How does an antibody grip a surface that is partly oily and partly charged? This site sets helical leucines and exposed aromatic rings beside acidic and basic side chains, so a binder has to cover the former without stranding the latter. The target is a Kazachstania protein, or one domain of it, similar to yeast MSL1, the U2B component of the U2 snRNP.

Target sequence: MSEPEPCNTLHVAGIPDSISSDRARESLYLLFSTYGEVIDIKLNFRTFRHRAFVTMATVDSANLARIALDKQSFFNSPLNIRFSNSITNDI

Starting antibody Fv: VH: EVKLQESGGGLVQPGGSLKLSCATSGFTFSNYRMYWVRQTPEKRLEWVAYIGNRFGWIYYPDTVKGRFTISRDNAKNTLYLQMSRLKSEDTAMYYCARTLHVFAIEYWGQGTTVTVSS VL: DIVLTQSPSSLSASLGDTITITCHASQNVFKLLSWYQQKPGNIPKLLIYKADELHTGVPSRFSGSGSGTGFTLTISSLQPEDIATYYCQQFFSHPLTFGGGTKLEIK

Folding the sequences together gives this model.
């Protein structure tokens, strides 16, 4: 499988371009905080698709968030959440 | 014991200004996100302003954006709401609010009444 | 803005009854929904957070359920002190929004 190894940073795709970067950061913070402490959120906003890197305090909390939130509707757009892999650095 | 005490409400004419204060005690104020929430005469609850602690974020709904300014003084354990260009629809009981992490409003102050009337 | 629609807007019930109040969100708010009680003349009080977590000191006859867009507050064994207006609130997106309230009266 090509899935990256578990780590505390998540790559979050599927953020709609219909919301501002501030709105997206705010709602991602509120949502991911449900699963543990959020250390950092970095946004990469491109035409048509916005992406984020969400860093959780622990690998366990990142994994809980990934399992719970992957494919869920976020502002009417399905999220795609994967562990970030520094080797691949998919962004 | 967590305490929130609002002050600074009163009667003002349309176009006027008021500054609300919320004195806090019984917790480490600088560690908490804070809100102002108002309750209209029709008993509707409306969020008015947010100020963060970790990331320093500040947000307003469009209804008050540009007219209201939230601020905090962590040394004095005090939250503020500067209101300007007040309108009749700003008439409400204004509550200072402390969150339960990011999940809910856990503590509400006693409220201070703002009445905007000619 | 995320609209929360509460049903019913008011209800009357007897002591000892079980009642339910619903809250519908116009879009997915996950489990980031809370319930508040406001007794006449009082400030609001947190009952339930994260859709189904009972806040400290709230009687166990209160319970919450739901996720996504549909949520329910259930009050069993109604007591006289349960006379209040009940509000839902989403904590997913600013502007944070509240339901219109459900006024509960005891016959």
């Amino acid at each position: 499988m090509s899935e990256p190894e578990p780590c505390n940073t998540l790559h979050v795709a599927g953020i709609p371009d219909s919301i501002s970067s501030d709105r997206a950061r705010e709602s991602l913070y509120l949502l991911f905080s449900t699963y543990g402490e959020v250390i950092d959120i970095k946004l990469n906003f491109r035409t048509f698709r916005h992406r984020a890197f969400v860093t959780m305090a622990t690998v366990d909390s990142a994994n809980l968030a990934r399992i719970a939130l992957d494919k869920q509707s976020f502002f009417n757009s399905p999220l795609n959440i994967r562990f970030s892999n520094s080797i691949t650095n998919d962004i | 014991e967590v305490k929130l005490q609002e002050s600074g409400g009163g009667l003002v004419q349309p176009g006027g200004s008021l500054k609300l204060s919320c004195a806090t005690s019984g917790f480490t104020f600088s560690n908490y996100r804070m809100y102002w929430v108002r309750q209209t005469p029709e008993k509707r609850l409306e969020w008015v302003a947010y100020i963060g602690n970790r990331f320093g974020w500040i947000y307003y709904p469009d209804t008050v954006k540009g007219r209201f300014t939230i601020s905090r003084d962590n040394a004095k354990n005090t939250l503020y709401l500067q209101m300007s260009r007040l309108k009749s629809e700003d008439t409400a009981m204004y509550y200072c609010a402390r969150t339960l992490h990011v999940f809910a409003i856990e503590y509400w102050g006693q409220g201070t009444t703002v009445t905007v009337s000619s | 803005d995320i609209v929360l629609t509460q049903s019913p807007s008011s209800l009357s019930a007897s002591l000892g009854d079980t009642i339910t109040i619903t809250c519908h969100a116009s879009q997915n708010v996950f489990k980031l929904l809370s319930w508040y009680q406001q007794k006449p003349g009082n400030i609001p009080k947190l009952l339930i957070y994260k859709a189904d977590e009972l806040h400290t000191g709230v009687p166990s006859r209160f319970s919450g359920s739901g996720s996504g867009t549909g949520f329910t507050l259930t009050i069993s064994s109604l007591q006289p002190e349960d006379i209040a207006t009940y509000y839902c609130q989403q904590f997913f997106s600013h502007p944070l929004t509240f339901g219109g309230g459900t006024k509960l009266e005891i016959k």

Every structure and binding verdict here comes from computation, not experiment. H: and L: mark the binder's heavy and light chains, each numbered sequentially, and unprefixed residues belong to the target. Each mutant is compared with the parent sequence, the best design so far.

## Mutant 1

Gain, loss or no change from Y to H at position H:59 plus H to R at L:94? Both original residues lie against E26, and L:H94 also hydrogen-bonds to the R23 backbone.

Prediction: No real change, so the parent stays. L:R94 forms a salt bridge with E26 but nears the like charge of R23, while H:H59 only grazes E26. These effects may cancel.

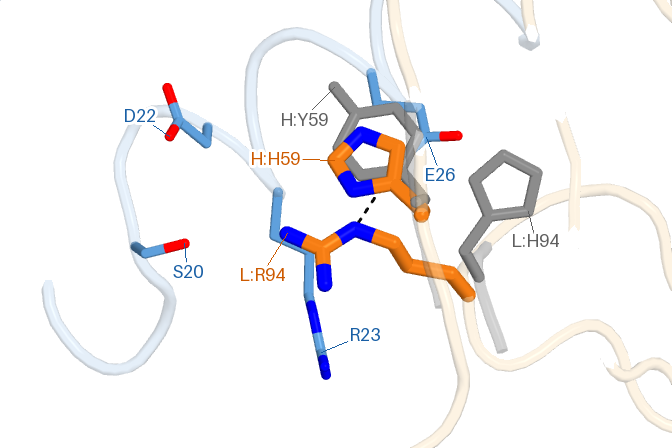
L:H94R and H:Y59H near R23 and E26, with old side chains gray, new ones orange and target residues blue. Here and below, any dashes link polar atoms that lie close in one sampled model; the text counts only contacts that most of the models share.

## Mutant 2

Are R to V at H:54 and F to E at H:55 a help or a hindrance? In CDR-H2, the arginine forms a salt bridge with E37 and the phenylalanine rests on Y29.

Prediction: A major hindrance, with no reliable binding mode. Losing a positive charge and adding a negative one near E37 may both hurt.

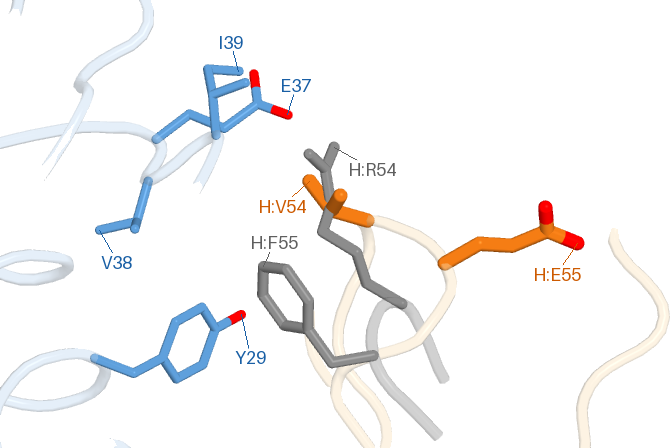
H:R54V and H:F55E with Y29, E37 and I39.

## Mutant 3

Is N to T at L:28 with F to R at L:91 worth pursuing? The asparagine hydrogen-bonds to the S73 backbone, and the phenylalanine just brushes L30.

Prediction: No, it binds far worse and has no dependable placement. A lost hydrogen bond or a charge near oily L30 could be responsible.

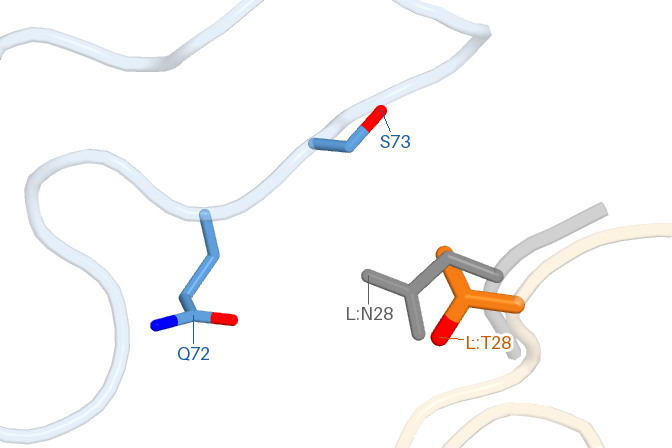
L:N28T with Q72 and S73.

## Mutant 4

What comes of V to I at H:102 and L to I at L:32? The valine, in CDR-H3, touches Y29 and L30, and the leucine, in CDR-L1, meets L30 and L31.

Prediction: A large loss, leaving the complex uncertain. Both substitutions preserve hydrophobicity, so shape may matter against this helix at one or both positions.

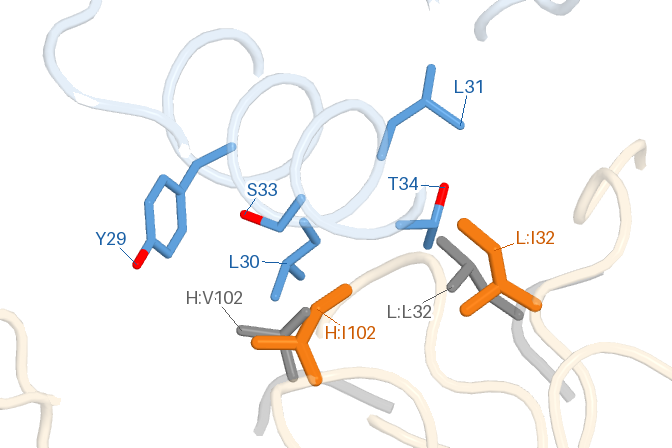
H:V102I and L:L32I with Y29, L30 and L31.

## Mutant 5

What is the verdict on W to Q at H:57 with F to Y at L:30? The tryptophan covers R25, E26 and Y29, while the phenylalanine nestles among L31, L69, Q72 and F74.

Prediction: A serious hindrance, and no trustworthy arrangement emerges. Removing a broad ring or putting a hydroxyl into a largely nonpolar patch could explain it.

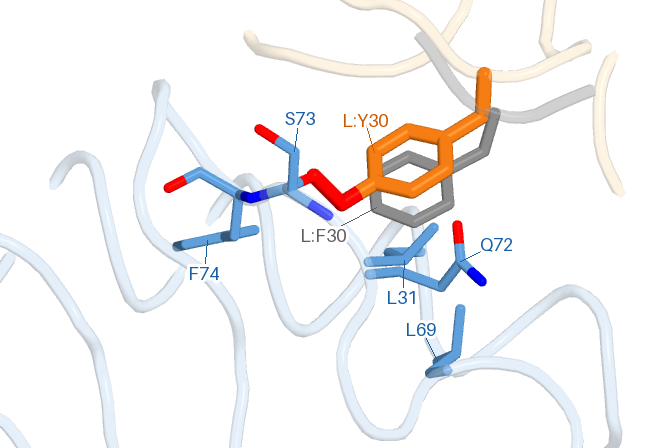
L:F30Y with L31, L69, Q72 and F74.

## Mutant 6

Does R to M at H:54 with S to F at L:93 merit a follow-up? The arginine pairs with E37, and the CDR-L3 serine sits against F75.

Prediction: No, binding is much weaker, with no clear docking position. Methionine cannot form the salt bridge, though the new phenylalanine may share the blame.

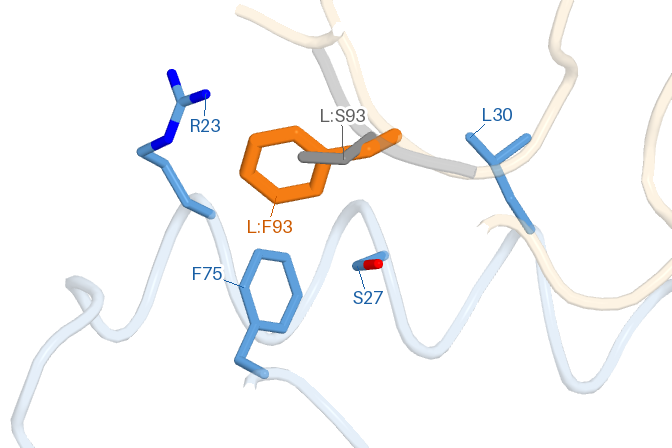
L:S93F with R23, S27 and F75.

## Mutant 7

Gain or loss from S to T at L:93 and P to Y at L:95? The serine touches F75, and the proline has no lasting target contact.

Prediction: A loss. L:T93 still meets F75, L:Y95 reaches R23, and L:F91 settles against L30. These contacts do not explain the decline, though removing proline may loosen the loop.

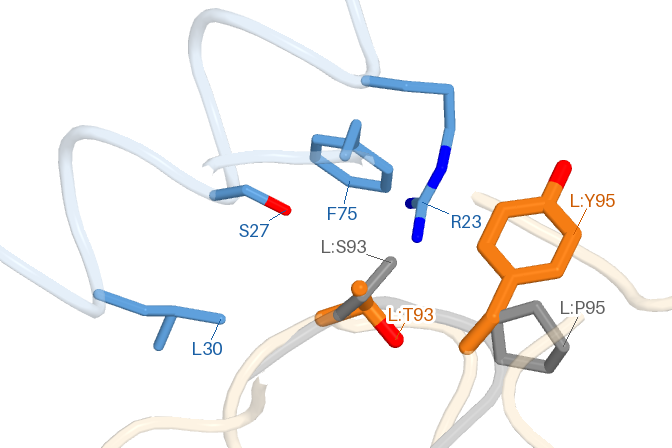
L:S93T and L:P95Y with R23, L30 and F75.

## Mutant 8

Do N to V at L:28 and F to L at L:92 help or hinder? The asparagine bonds to the S73 backbone. L:F92 lies against S27, L31, F74 and F75, and its backbone hydrogen-bonds to S27.

Prediction: They hinder greatly, and the fit becomes unreliable. Valine lacks a polar side chain, and leucine probably fills the aromatic patch less well.

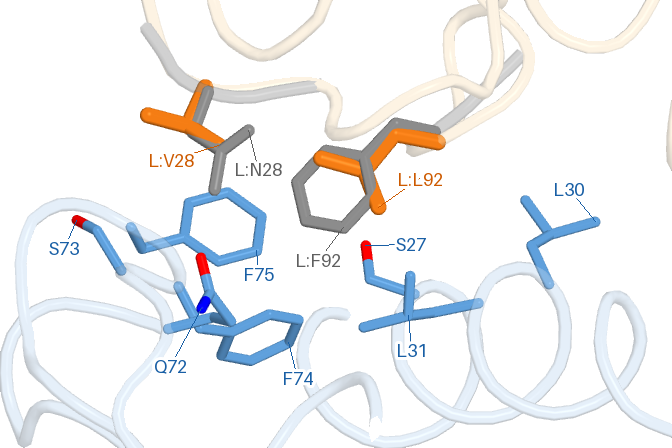
L:F92L and L:N28V with S27, L31, S73, F74 and F75.

## Mutant 9

Is N to G at L:28 alone worth pursuing? This removes the CDR-L1 amide that bonds to the S73 backbone.

Prediction: No, it binds worse. Glycine holds no persistent contact, suggesting that the hydrogen bond matters, although added flexibility may also cost something.

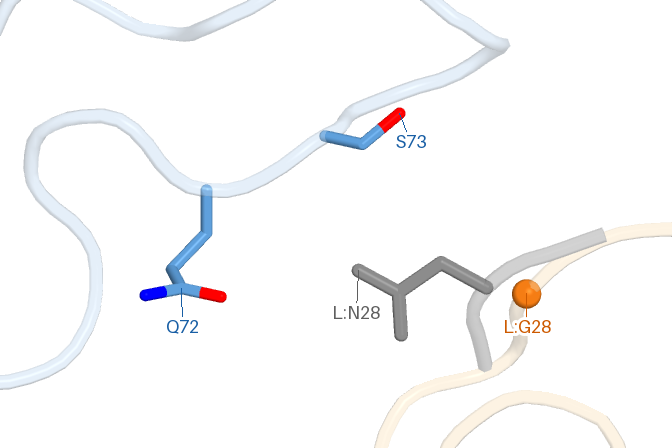
L:N28G with Q72 and S73.

## Mutant 10

Gain, loss or no change from S to N at L:93, where serine touches F75?

Prediction: A large loss, with no convincing complex. This modest polar substitution is enough by itself, and the contacts do not reveal why.

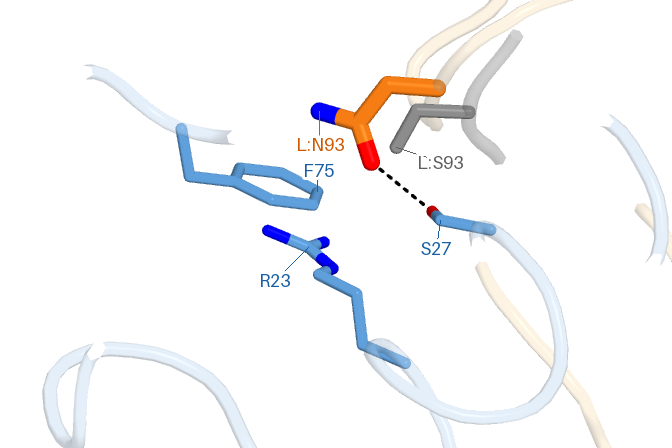
L:S93N with R23, S27 and F75.

## Mutant 11

Is F to W at L:91, a residue that scarcely reaches L30, a help or a hindrance?

Prediction: Neither, really. Tryptophan also only skims L30, so its extra area probably goes unused. The parent is still the starting sequence.

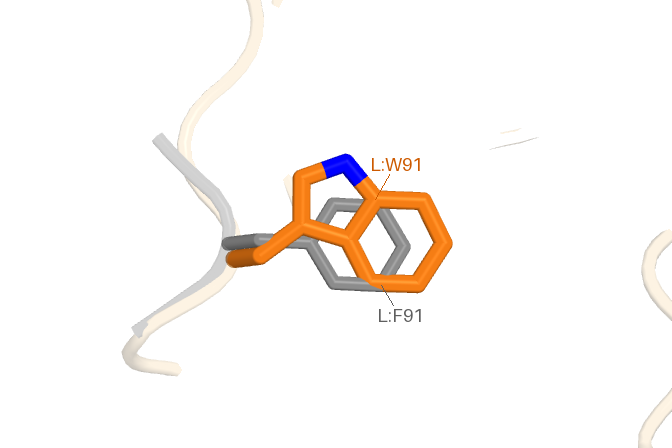
A close-up of L:F91W, with no target residue near enough to draw.

## Mutant 12

Is R to K at H:54 with Y to R at H:59 worth pursuing? The original arginine pairs with E37, and the tyrosine leans on E26.

Prediction: Yes, it binds better and becomes the parent sequence. H:K54 keeps the E37 salt bridge and hydrogen-bonds to the V38 backbone. H:R59 still lies along E26 and adds a salt bridge to it. Matching both glutamates with positive charges plausibly helps, but neither substitution can be credited alone.

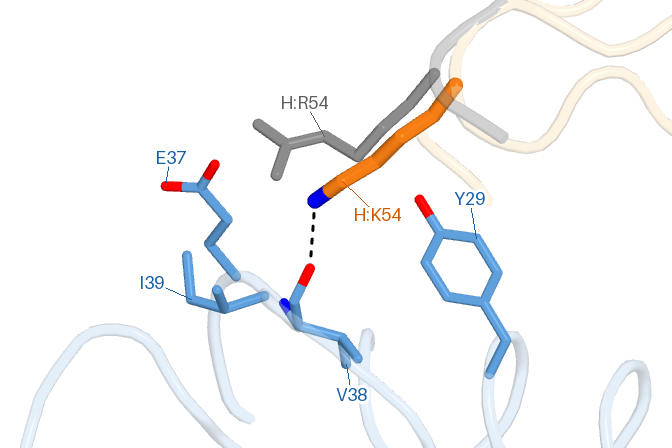
H:R54K with E37, V38 and I39.

## Mutant 13

What follows from R back to Y at H:59 and F to R at L:92? The arginine pairs with E26, while the phenylalanine contacts S27, L31, F74 and F75.

Prediction: A large loss, without a credible binding mode. Tyrosine cannot keep the salt bridge, and a charge probably suits the oily patch at L:92 poorly.

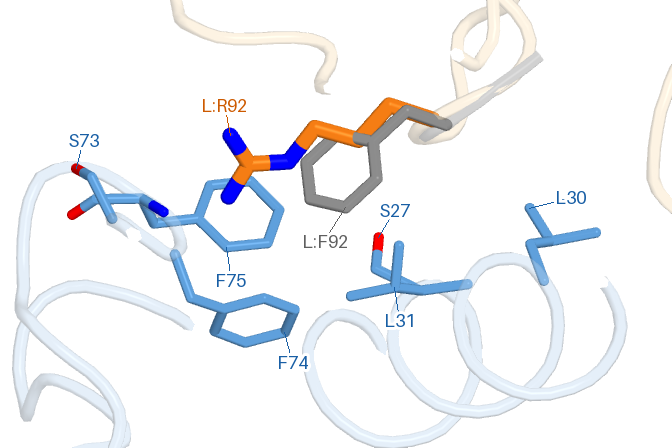
L:F92R laid onto the parent's pose, with S27, L31, F74 and F75.

## Mutant 14

Does S to W at L:93 help or hinder? In this parent, the serine touches F75 and hydrogen-bonds to R23.

Prediction: Neither, so it is not kept. Tryptophan spreads over I19, R23, S27 and F75. Elsewhere, H:R33 trades its Y29 hydrogen bond for an E26 salt bridge, H:F55 reaches R25 and H:W57 bonds to D22, but H:K54 loses its E37 salt bridge and H:V102 leaves S33. Gains and losses seem to balance. Bulk alone evidently cannot explain the earlier results at L:93.

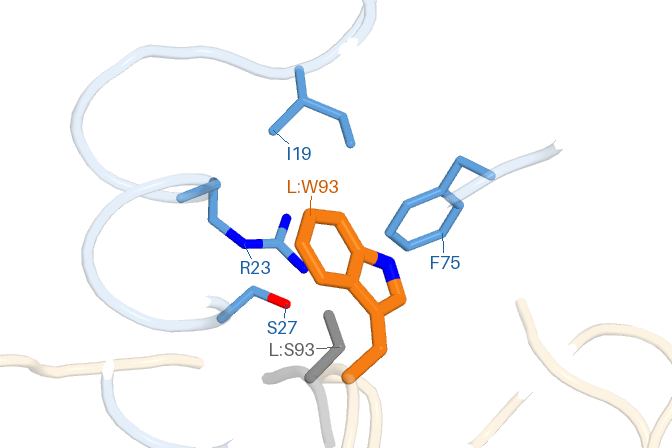
L:S93W with I19, R23, S27 and F75.

## Mutant 15

Is F to M at L:30 worth taking further? The ring sits among L31, L69, Q72 and F74.

Prediction: No, it binds far worse, and its placement is uncertain. Methionine is also hydrophobic, so this patch likely depends on the particular shape of phenylalanine.

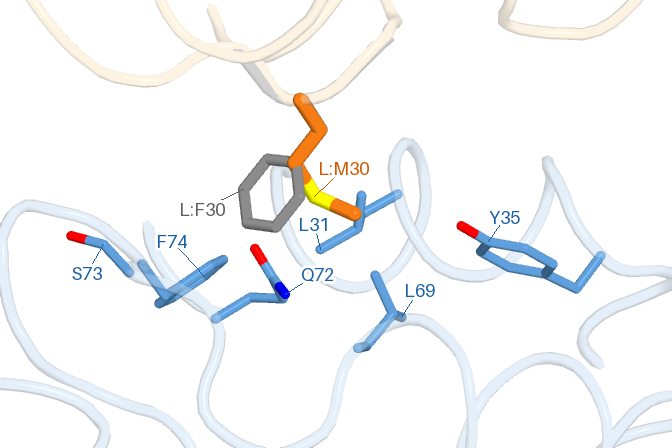
L:F30M laid onto the parent's pose, with L31, L69, Q72 and F74.

## Mutant 16

Gain or loss from L to V at L:32 and F to L at L:92? Both original residues touch L31, and L:F92 also engages S27, F74 and F75.

Prediction: A large loss. L:V32 only brushes L31 and T34. L:L92 retains just L31, giving up the aromatic neighbors and the backbone bond to S27, while L:S93 leaves F75 and bonds to S27. The smaller side chains probably leave the hydrophobic surface poorly covered.

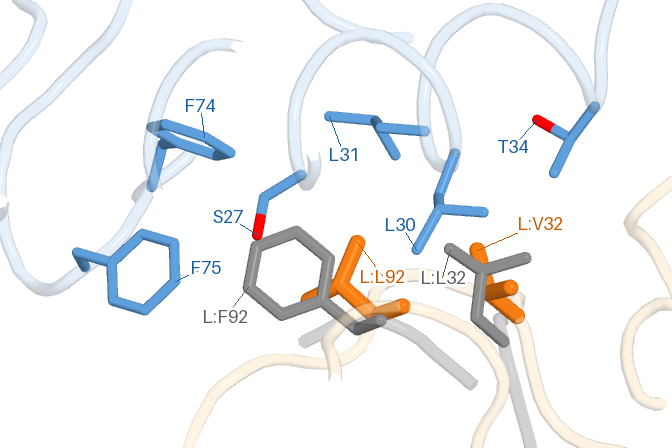
L:F92L and L:L32V with S27, L31, T34, F74 and F75.

## Mutant 17

Is H to F at L:94 a help, a hindrance or neither? In this parent, the histidine makes only glancing contact with R23 and E26.

Prediction: A help, and it is carried forward. Phenylalanine lies against E26 and L30. CDR-H3 adjusts, with H:V102 shifting from L30 and S33 to T34, and H:F103 from T34 to Y29 and L30. A nonpolar ring likely covers L30 better, without bringing a charge toward R23 as arginine does.

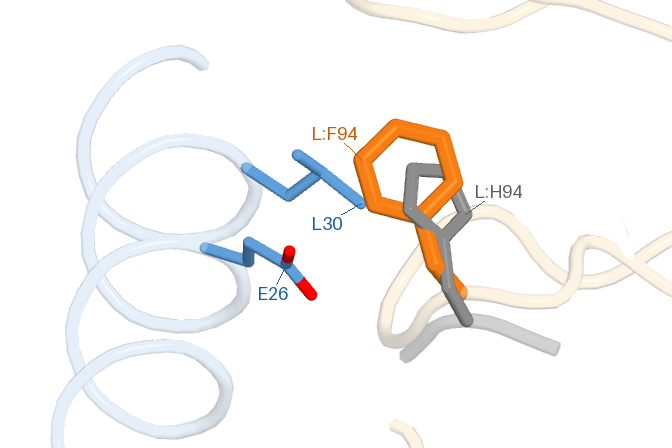
L:H94F with E26 and L30.

## What does this target want?

The best design is mutant 17, carrying R to K at H:54, Y to R at H:59 and H to F at L:94. It is predicted to bind far better than the starting antibody, with a confidently modelled interface.

Final sequence: VH: EVKLQESGGGLVQPGGSLKLSCATSGFTFSNYRMYWVRQTPEKRLEWVAYIGNKFGWIRYPDTVKGRFTISRDNAKNTLYLQMSRLKSEDTAMYYCARTLHVFAIEYWGQGTTVTVSS VL: DIVLTQSPSSLSASLGDTITITCHASQNVFKLLSWYQQKPGNIPKLLIYKADELHTGVPSRFSGSGSGTGFTLTISSLQPEDIATYYCQQFFSFPLTFGGGTKLEIK

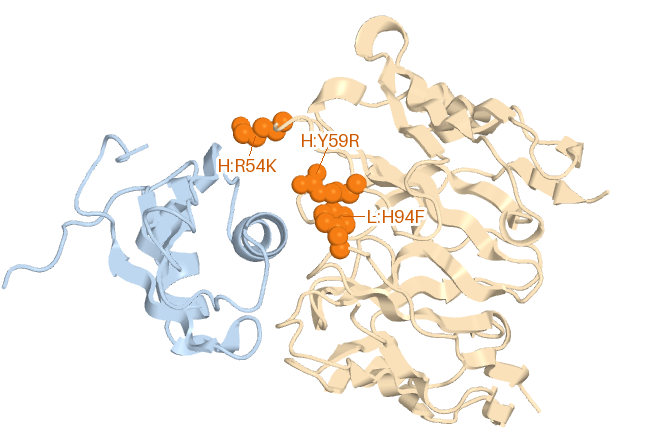
The whole final complex, with the target pale blue, the binder pale orange and the substituted side chains as orange spheres.

The predictions favor phenylalanine at L:30 and L:92 for the patch around L31 and F74, phenylalanine at L:94 over L30, and asparagine at L:28 for the S73 backbone. They also favor lysine at H:54 facing E37 together with arginine at H:59 facing E26. H:F55, H:W57, H:V102 and L:L32 provide nonpolar cover around the helix and seem worth keeping, though their support, like that for L:F92, comes only from paired substitutions.

The predictions argue against removing the charge at H:54, replacing the rings at L:30 and L:92 with nonaromatic side chains, and putting asparagine at L:93. Extra bulk at L:91 or L:93 brings no expected gain, and even conservative hydrophobic swaps can carry a large predicted cost.